Side-chain changes in an antibody Fv against a RelE/ParE family toxin

The chemical problem at this site is to cover a helical surface that mixes lysine, amide and hydroxyl groups with hydrocarbon, while also fitting a neighbouring strand. Burying the hydrocarbon is favorable, but polar groups buried alongside it need partners to replace the water they lose. The target is a type II toxin-antitoxin system RelE/ParE family toxin from unclassified Aquirufa, possibly a single domain of it. All structures and binding outcomes here are computational predictions, and none comes from an assay.

Target sequence: MTCYKIHSAPLVYAELNGSVLWYNRQAAQLGGHFLKQISNSIGLISQFPHVTYIRYSPQIRCCIISHFPYMIHYQVDEGKQAIYIIAILHMRRKGSER

Starting Fv: VH: QVQLVQSGAEVKKPGSSVKVSCKASGGSLSDERISWVRQAPGQGLEWMGWILVSYGAANYAQKFQGRVIITADESSNTAYMELNSLKSEDTAVYYCAKDEWLLDTGSGYDYISALDIWGQGTMVTVSS VL: DIVLTQTPLSLPVSLGDQASISCRSSQSVEEDFFGIQLHWYLQKPGQSPKLLIYKVSNRLSGVPDRFSGSGSGTDFTLKISRVEAEDLGVYFCSQKENFKSITFGAGTKLELK

Predicted starting complex, target first:
């Protein structure tokens, strides 16, 4: 139906790029495959913001990334039809500082 | 490099439907986003919608909502656009295109949401 | 929805002229998650459109350096320093609003006087 507008802080993007670089050092083009899955997941939640369930109170949702042990942590603002990407984290780092 | 090859030209009557195919070669459509764009004779480009192939999730331009259906079949490596209730105003060339690509920067990737690989286009003529 | 307004709609030139094409957005073009997705395409007669400039100012590989893109906010410009015959055709700007939709300008036809 309606795709929601995607917002995020620059820090989220910078940390994502670090993970992409790390994957590229593990195998040729693996960072590209990772980034493609991130992009596809963002596209999915922009169209179906409630396809996932709430993991953290209040109302932080998580989208599992296909083929990679990462999650997109996001909130939905229904009034603005917007999604706020809070973090893209390895599953062992869910929402907490180190 | 991926190439997109579309089905041949079609002549349709008003009120009928058309289904245009877009087959990929030289690469898989899985995990790709495919857009459909049309161009009426002598007119500009008009985005119709996209599909996330692996999810089968499609998003449509408001103008076409309710008339267009975009699908994909991963096993045949083919995307489809179906336009229903055709009118003479739907006479156009219909294109499929890859909606994203990654530029290897040497130190990572630059993600670009642009139509870099286009099919050859499919002329659909709607005439009574 | 964002509207892109291109000016001029027709740009007659002589070979060797400088050409300048404007693309104005109805709203400020903000970065999406992966940066500003404002692009320029060239369509020659009987052909599919071809990407020329991505993300405002970046030339695609094989695009001559006589092409340059610039702009920010609502105002974007494509310049050709010395028009050659192969540059003739219709130029489109486009913008992607996050992961939602693609908007095209109406096109600018670069043609000989």
């Amino acid at each position: 139906m309606t795709c929601y507008k995607i917002h995020s802080a620059p820090l989220v993007y910078a940390e994502l790029n670090g993970s992409v670089l790390w994957y590229n050092r593990q195998a040729a083009q693996l960072g590209g495959h990772f980034l493609k899955q991130i992009s596809n997941s963002i596209g999915l939640i922009s169209q179906f913001p409630h396809v996932t369930y709430i993991r953290y109170s209040p109302q932080i949702r998580c989208c599992i990334i296909s083929h990679f042990p990462y999650m997109i942590h996001y909130q939905v603002d229904e009034g603005k039809q917007a999604i706020y990407i809070i973090a893209i984290l390895h599953m062992r780092r869910k929402g907490s500082e180190r | 490099q991926v190439q997109l090859v579309q089905s041949g030209a079609e002549v349709k009557k008003p009120g009928s439907s058309v289904k245009v195919s877009c087959k990929a070669s030289g690469g898989s459509l899985s995990d790709e986003r495919i857009s459909w764009v049309r161009q009426a004779p002598g007119q500009g480009l008009e985005w119709m919608g996209w599909i996330l192939v692996s999810y089968g999730a499609a998003n449509y331009a408001q103008k076409f909502q309710g008339r267009v259906i975009i699908t994909a079949d991963e096993s045949s490596n083919t995307a489809y656009m179906e336009l229903n209730s055709l009118k003479s105003e739907d006479t156009a060339v219909y294109y499929c295109a890859k909606d994203e690509w990654l530029l290897d920067t040497g130190s990572g990737y630059d993600y670009i949401s642009a139509l870099d690989i286009w099919g050859q286009g499919t002329m659909v003529t709607v005439s009574s | 929805d964002i509207v892109l307004t291109q000016t001029p709609l027709s740009l007659p030139v002589s070979l060797g002229d400088q050409a300048s094409i404007s693309c104005r957005s109805s709203q400020s073009v903000e970065e999406d998650f992966f940066g500003i997705q404002l692009h320029w395409y060239l369509q020659k007669p009987g052909q599919s459109p071809k990407l020329l400039i991505y993300k405002v100012s970046n030339r695609l590989s094989g695009v001559p350096d006589r092409f340059s893109g610039s702009g920010s906010g609502t105002d974007f410009t494509l310049k050709i320093s010395r028009v050659e015959a192969e540059d003739l055709g219709v130029y489109f700007c486009s913008q992607k609003e996050n992961f939602k939709s693609i908007t095209f300008g109406a096109g600018t036809k670069l043609e000989l006087k």

Numbering is sequential along each chain. Binder residues carry the prefix VH or VL, and unprefixed residues belong to the target. Each variant is compared with the parent sequence, meaning the best design up to that point.

(1) Swapping in VH E100I gives a weaker predicted binder. In CDR-H3 of the parent sequence, VH Glu100 forms a salt bridge with Lys36 and a hydrogen bond to Ser39. The variant cannot be placed reliably on the target, but an isoleucine side chain can make neither interaction, which probably accounts for the loss.

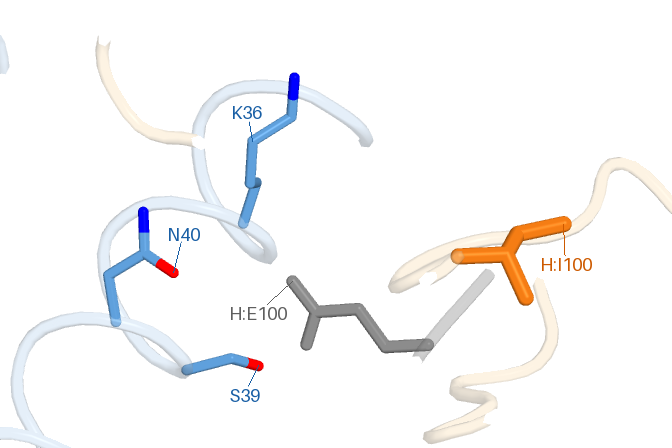
VH E100I with target Lys36, Ser39 and Asn40, showing the old side chain in gray, the new one in orange and the target residues in blue. Only one of the repeated predictions is pictured each time, with dashes for its possible hydrogen bonds; only those that persist from model to model count as bonds in the text.

(2) If VL F33Y is made, the Fv is expected to bind less well. VL Phe33, in CDR-L1, lies against Ser8, Tyr13, Leu16, Ile42 and Ile85. No dependable model of the variant complex emerges. A plausible reading is that this largely nonpolar patch offers the added hydroxyl too little room or no partner.

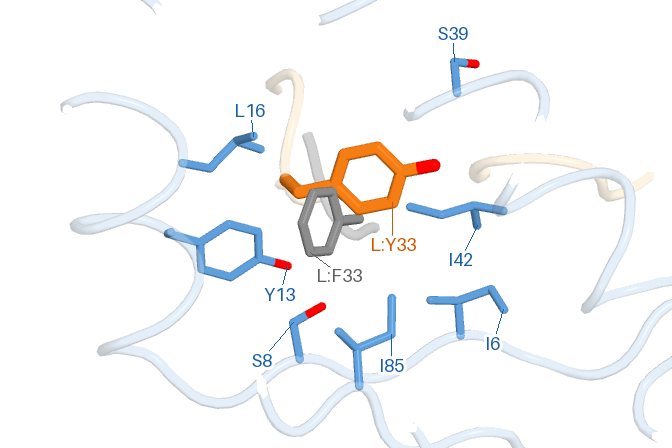
VL F33Y with target Ile6, Ser8, Tyr13, Leu16, Ser39, Ile42 and Ile85.

(3) Consider VH A57S, VH Y111H and VL F34Y together: they hurt predicted binding. In the parent sequence, VH Ala57 grazes Leu44, Gln47 and Phe48, VH Tyr111 hydrogen-bonds to Ser39, and VL Phe34 rests on Leu35 and Ser39. Each change raises polarity near hydrophobic surface or shortens a hydrogen-bonding side chain, but the variant's placement is uncertain and the effects cannot be separated.

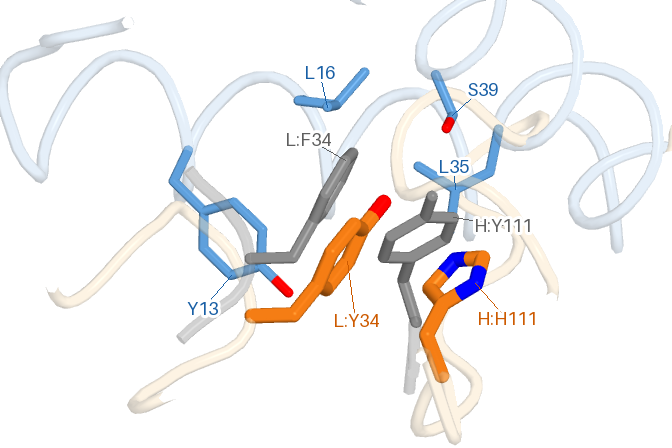
VL F34Y and VH Y111H, laid onto the parent pose, with target Tyr13, Leu16, Leu35 and Ser39.

(4) Of the parent sequence and the VH L52I, VH Y55L variant, the better predicted binder is the parent. Both original CDR-H2 residues cover Asn40 and Leu44, and VH Leu52 also lies over Gly43. The new contacts are unresolved. Both replacements are hydrophobic, which suggests that shape matters here, whether through the shifted branch point or the lost ring.

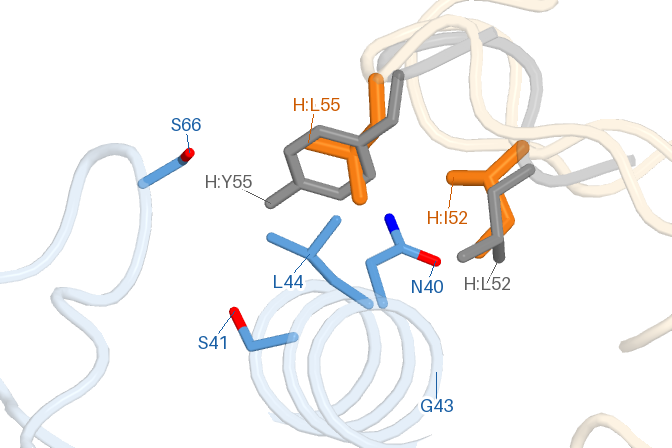
VH Y55L and VH L52I with target Asn40, Ser41, Gly43, Leu44 and Ser66.

(5) In the VH D31N, VL F34I, VL N98F variant, modelled recognition of the target is poorer than in the parent sequence. VH Asp31, in CDR-H1, hydrogen-bonds to Gln37 and makes a backbone hydrogen bond with Asn40, while VL Asn98, in CDR-L3, sits against Lys5 and Ile6. The variant removes a charge, takes a ring away from Leu35 and adds one beside the strand. Without a trustworthy structure, any of these could be responsible.

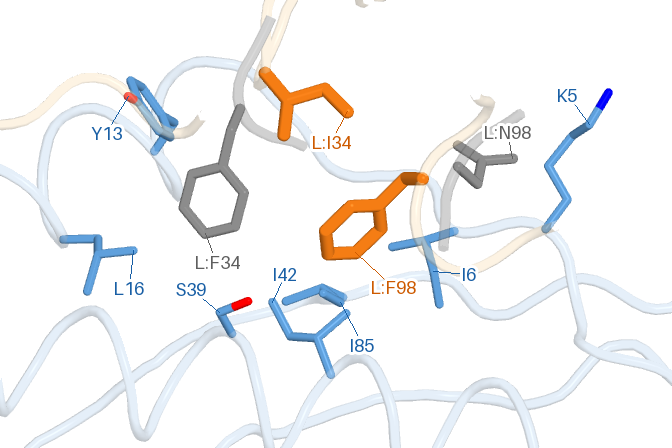
VL N98F and VL F34I, laid onto the parent pose, with target Lys5, Ile6, Tyr13, Leu16, Ser39, Ile42 and Ile85.

(6) Predicted affinity after VH D31T and VL F34I is reduced, and the binding geometry is again uncertain. Threonine may reach Gln37 less well than aspartate, and isoleucine may cover Leu35 and Ser39 less well than phenylalanine. VL F34I is shared with variant 5, but both variants also replace VH Asp31, so neither position is isolated.

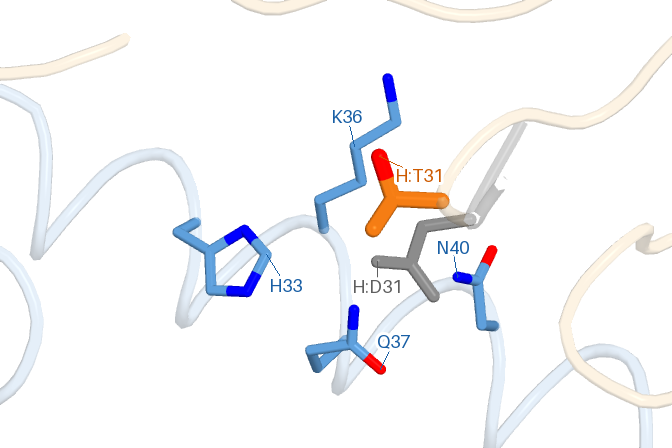
VH D31T with target His33, Lys36, Gln37 and Asn40.

(7) Swapping in VL K96Y gives a stronger predicted binder. Neither lysine nor tyrosine at this CDR-L3 position touches the target consistently, so contacts do not explain the gain. Indirect effects are possible, such as better support for the loop or less positive charge facing a basic target. The change is carried into the parent sequence.

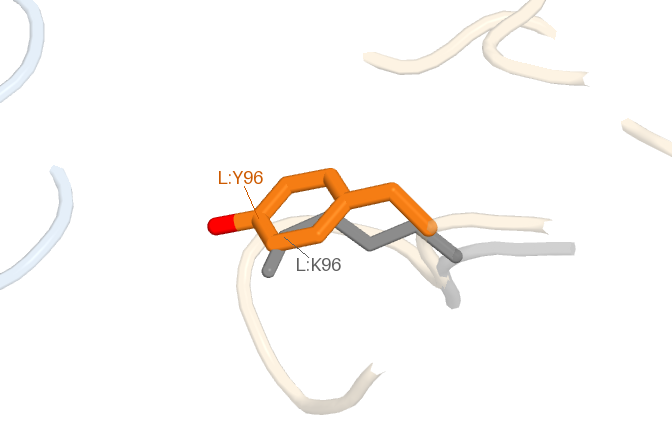
VL K96Y, with no target residue close enough to be drawn.

(8) If VH D31H, VH E32R and VH Y111W are made, the Fv is expected to bind far less well. The original residues bond to Gln37, Lys36 and Ser39, respectively, and the variant has no credible docked structure. Arginine puts a positive charge where VH Glu32 forms a salt bridge with Lys36, so repulsion is a likely contributor. The lost VH Asp31 carboxylate and the bulkier VH Trp111 may also count.

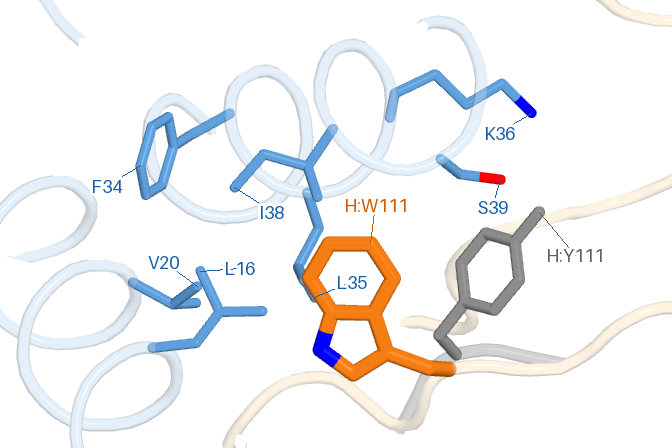
VH Y111W, laid onto the parent pose, with target Leu16, Val20, Phe34, Leu35, Lys36, Ile38 and Ser39.

(9) Consider VH S54K with VH S107N: the pair helps predicted binding. VH Ser54, in CDR-H2, has no stable contact, whereas the longer lysine just reaches Gln37, Ser66 and His67. In CDR-H3, VH Asn107 brushes Leu21 much as the serine does. These marginal contacts explain little, and neither change can be credited alone. Both join the parent sequence.

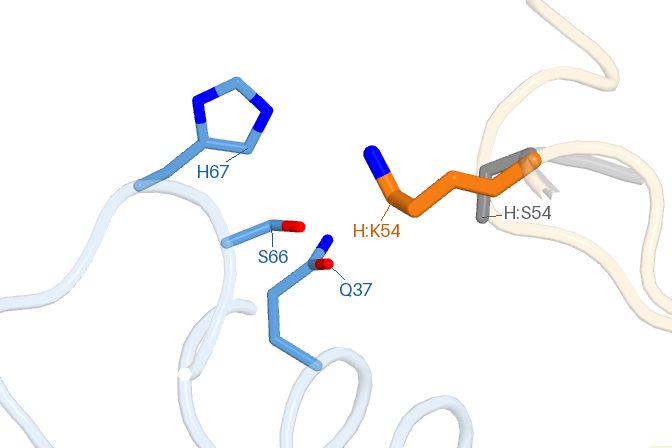
VH S54K with target Gln37, Ser66 and His67.

(10) Of the parent sequence and the VH L102H, VL F99L variant, the parent is by far the better predicted binder. VH Leu102 sits on Gly32 and Leu35, and VL Phe99 on Ile6 and Ile42. The variant cannot be positioned with confidence. Histidine is more polar than leucine, and leucine is smaller than phenylalanine, so hydrophobic cover may be lost at either site or both.

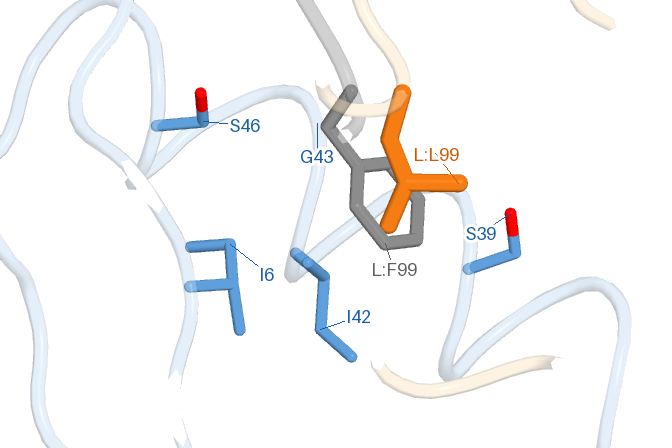
VL F99L with target Ile6, Ser39, Ile42, Gly43 and Ser46.

(11) In the VH L102W, VH G108Y, VL E30D variant, modelled recognition is improved over the parent sequence. Where VH Leu102 covers Gly32 and Leu35, tryptophan spreads across Leu35, Lys36 and Ser39, with hydrogen bonds to Ser39 and the Leu35 backbone. VH Glu100 and VH Tyr111 give up their own bonds to Ser39. VH Tyr109 leaves Gly31 and gains Val20 and Leu35, and VL Phe34 gains Ile6.

VH Tyr108 lacks even the glycine's faint contact with Leu21 and Asn24, and VL Asp30 loses the glutamate's salt bridge with Lys5. The tryptophan, combining a broad nonpolar face with a hydrogen-bond donor, is therefore the likeliest source of the gain, although it is not tested alone. All three changes are carried forward.

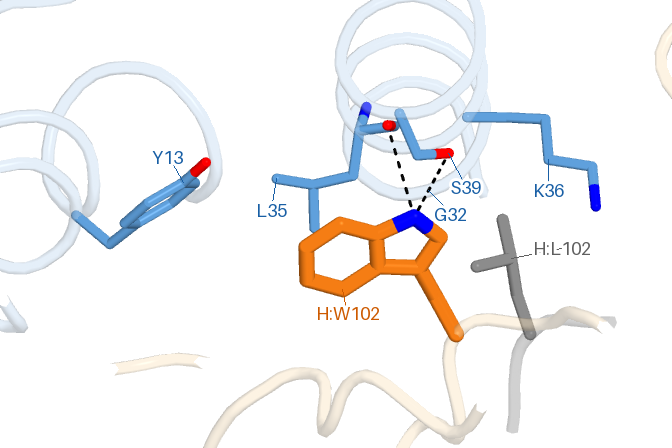
VH L102W with target Tyr13, Gly32, Leu35, Lys36 and Ser39.

(12) Predicted affinity after VH A58T is reduced. This CDR-H2 position keeps its backbone hydrogen bond to Gln47, and VH Leu52 gains contact with Asn40. The losses are distant: VL Phe34 leaves Ile6, VL Glu97 leaves Lys5, and VL Asn98 loses its main-chain hydrogen bond with Ile6. The branched side chain may shift the Fv enough to loosen its hold on the strand.

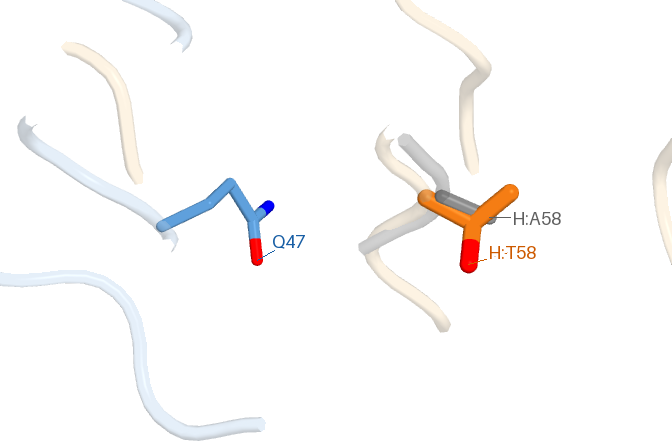
VH A58T with target Gln47.

(13) Swapping in VL F33Y and VL F34L gives a weaker predicted binder. In the current parent sequence, VL Phe33 pairs main chain to main chain with Ser8 and rests on Pro10 and Tyr13, while VL Phe34 covers Ile6 and Ser8. Both replacements engage only Tyr13. New contacts from VH Tyr109 to Gly31 and from VL Asp30 to Lys5 apparently do not compensate. The result agrees with variant 2, though the leucine may share responsibility.

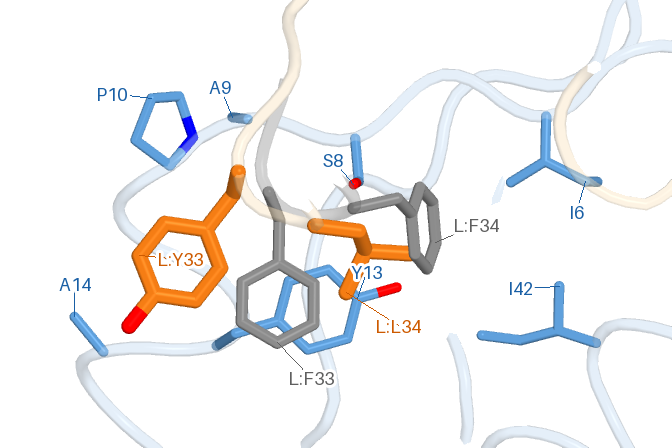
VL F33Y and VL F34L with target Ile6, Ser8, Ala9, Pro10, Tyr13, Ala14 and Ile42.

(14) If VL D32F is made, the Fv is expected to bind less well. VL Asp32, in CDR-L1, skims Ile6, His7, Ser8 and Pro10, and phenylalanine finds no lasting contact. Elsewhere, VH Lys54 gains Asn40 and VH Tyr109 gains hydrogen bonds with Asn17 and Asn24, so contacts alone do not explain the decline. The aspartate may help shape the loop or suit a solvent-facing position better.

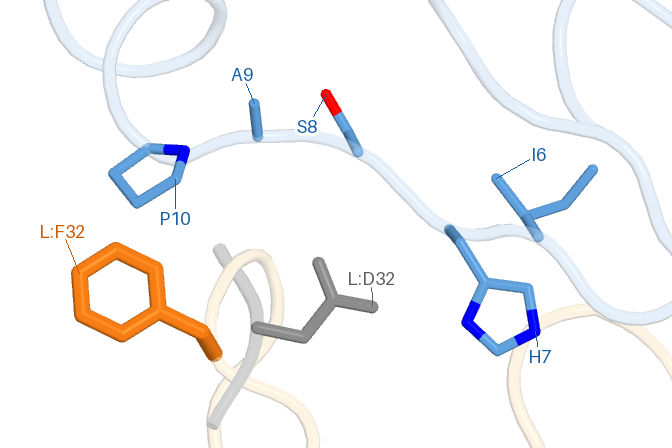
VL D32F with target Ile6, His7, Ser8, Ala9 and Pro10.

(15) Consider VH L52F: it greatly hurts predicted binding. The ring keeps the leucine's contact with Gly43 and adds Asn40, and VH Tyr109 again bonds to Asn17 and Asn24. However, VL Phe99 loses its backbone hydrogen bond with Ser46, and VL Lys100 leaves Cys3. Glycine allows a close approach to the helix, and a larger side chain there may lever CDR-L3 away.

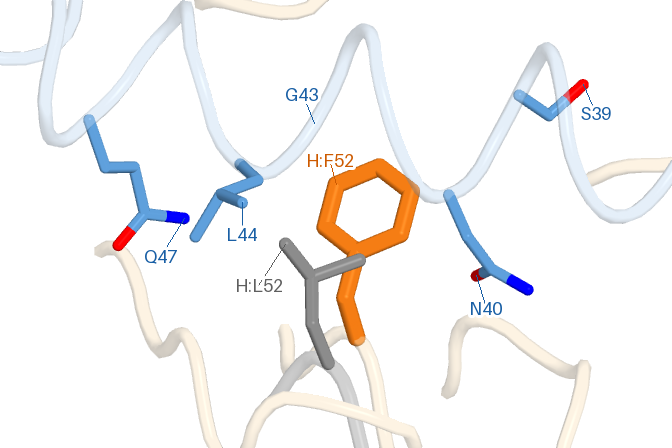
VH L52F with target Ser39, Asn40, Gly43, Leu44 and Gln47.

(16) Of the parent sequence and the VH A57V, VH A58I, VL F33Y variant, the better predicted binder is the parent, by a wide margin. VH Val57 settles against Leu44, Gln47 and Phe48, which the alanine hardly reaches, and VH Leu52 gains Asn40. VH Ile58 loses the Gln47 hydrogen bond, however, and VL Tyr33 retains only Tyr13. VL Phe34 moves from Ile6 to Tyr13, and VL Glu97 and VL Asn98 lose the same strand contacts as in variant 12. Branching at VH position 58 may thus act similarly here, though no change is isolated.

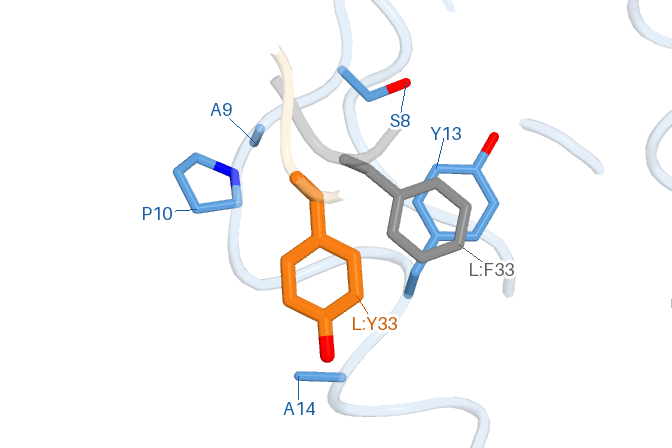
VL F33Y with target Ser8, Ala9, Pro10, Tyr13 and Ala14.

The best design overall is variant 11, which carries VH S54K, L102W, S107N and G108Y with VL E30D and K96Y. It is predicted to bind far better than the starting Fv, and its interface is modelled with confidence.

Final Fv: VH: QVQLVQSGAEVKKPGSSVKVSCKASGGSLSDERISWVRQAPGQGLEWMGWILVKYGAANYAQKFQGRVIITADESSNTAYMELNSLKSEDTAVYYCAKDEWWLDTGNYYDYISALDIWGQGTMVTVSS VL: DIVLTQTPLSLPVSLGDQASISCRSSQSVDEDFFGIQLHWYLQKPGQSPKLLIYKVSNRLSGVPDRFSGSGSGTDFTLKISRVEAEDLGVYFCSQYENFKSITFGAGTKLELK

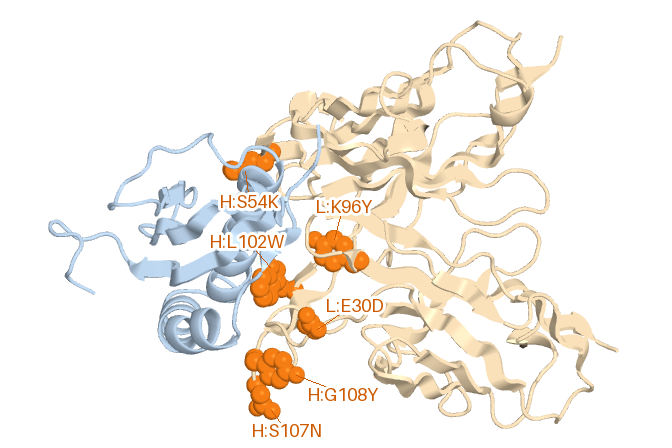
The whole final complex, with the target in pale blue, the binder in pale orange and the side chains that differ from the start as orange spheres.

The predictions favor a binder that holds the helix and the strand at once. Near Lys36 and Gln37 they favor acidic residues: VH Glu32 supplies the salt bridge and VH Asp31 a hydrogen bond. VH Glu100 is preferred to isoleucine in the starting design, although it ends with only a backbone hydrogen bond to Lys36. Around Leu35 and Ser39, the favored design uses aromatic surface, with VH Trp102 adding hydrogen bonds and VH Tyr109 extending to Val20. Further along the helix it keeps VH Tyr55 on Asn40 and Leu44, a leucine at VH 52 over Gly43, and a small alanine at VH 58 beside Gln47.

On the strand side, the predictions favor retaining VL Phe33, Phe34 and Phe99 over Ile6, Pro10, Tyr13 and Ile42, together with the main-chain bonds from VL Phe33 to Ser8 and VL Asn98 to Ile6. They also favor tyrosine at VL 96, for reasons the contacts leave open. They disfavor a hydroxyl on VL Phe33, phenylalanine at VH 52 or VL 32, branching at VH 58 and, less certainly, positive charge at VH 32. Extra contact with the helix is not favored where it costs the light chain its hold on the target.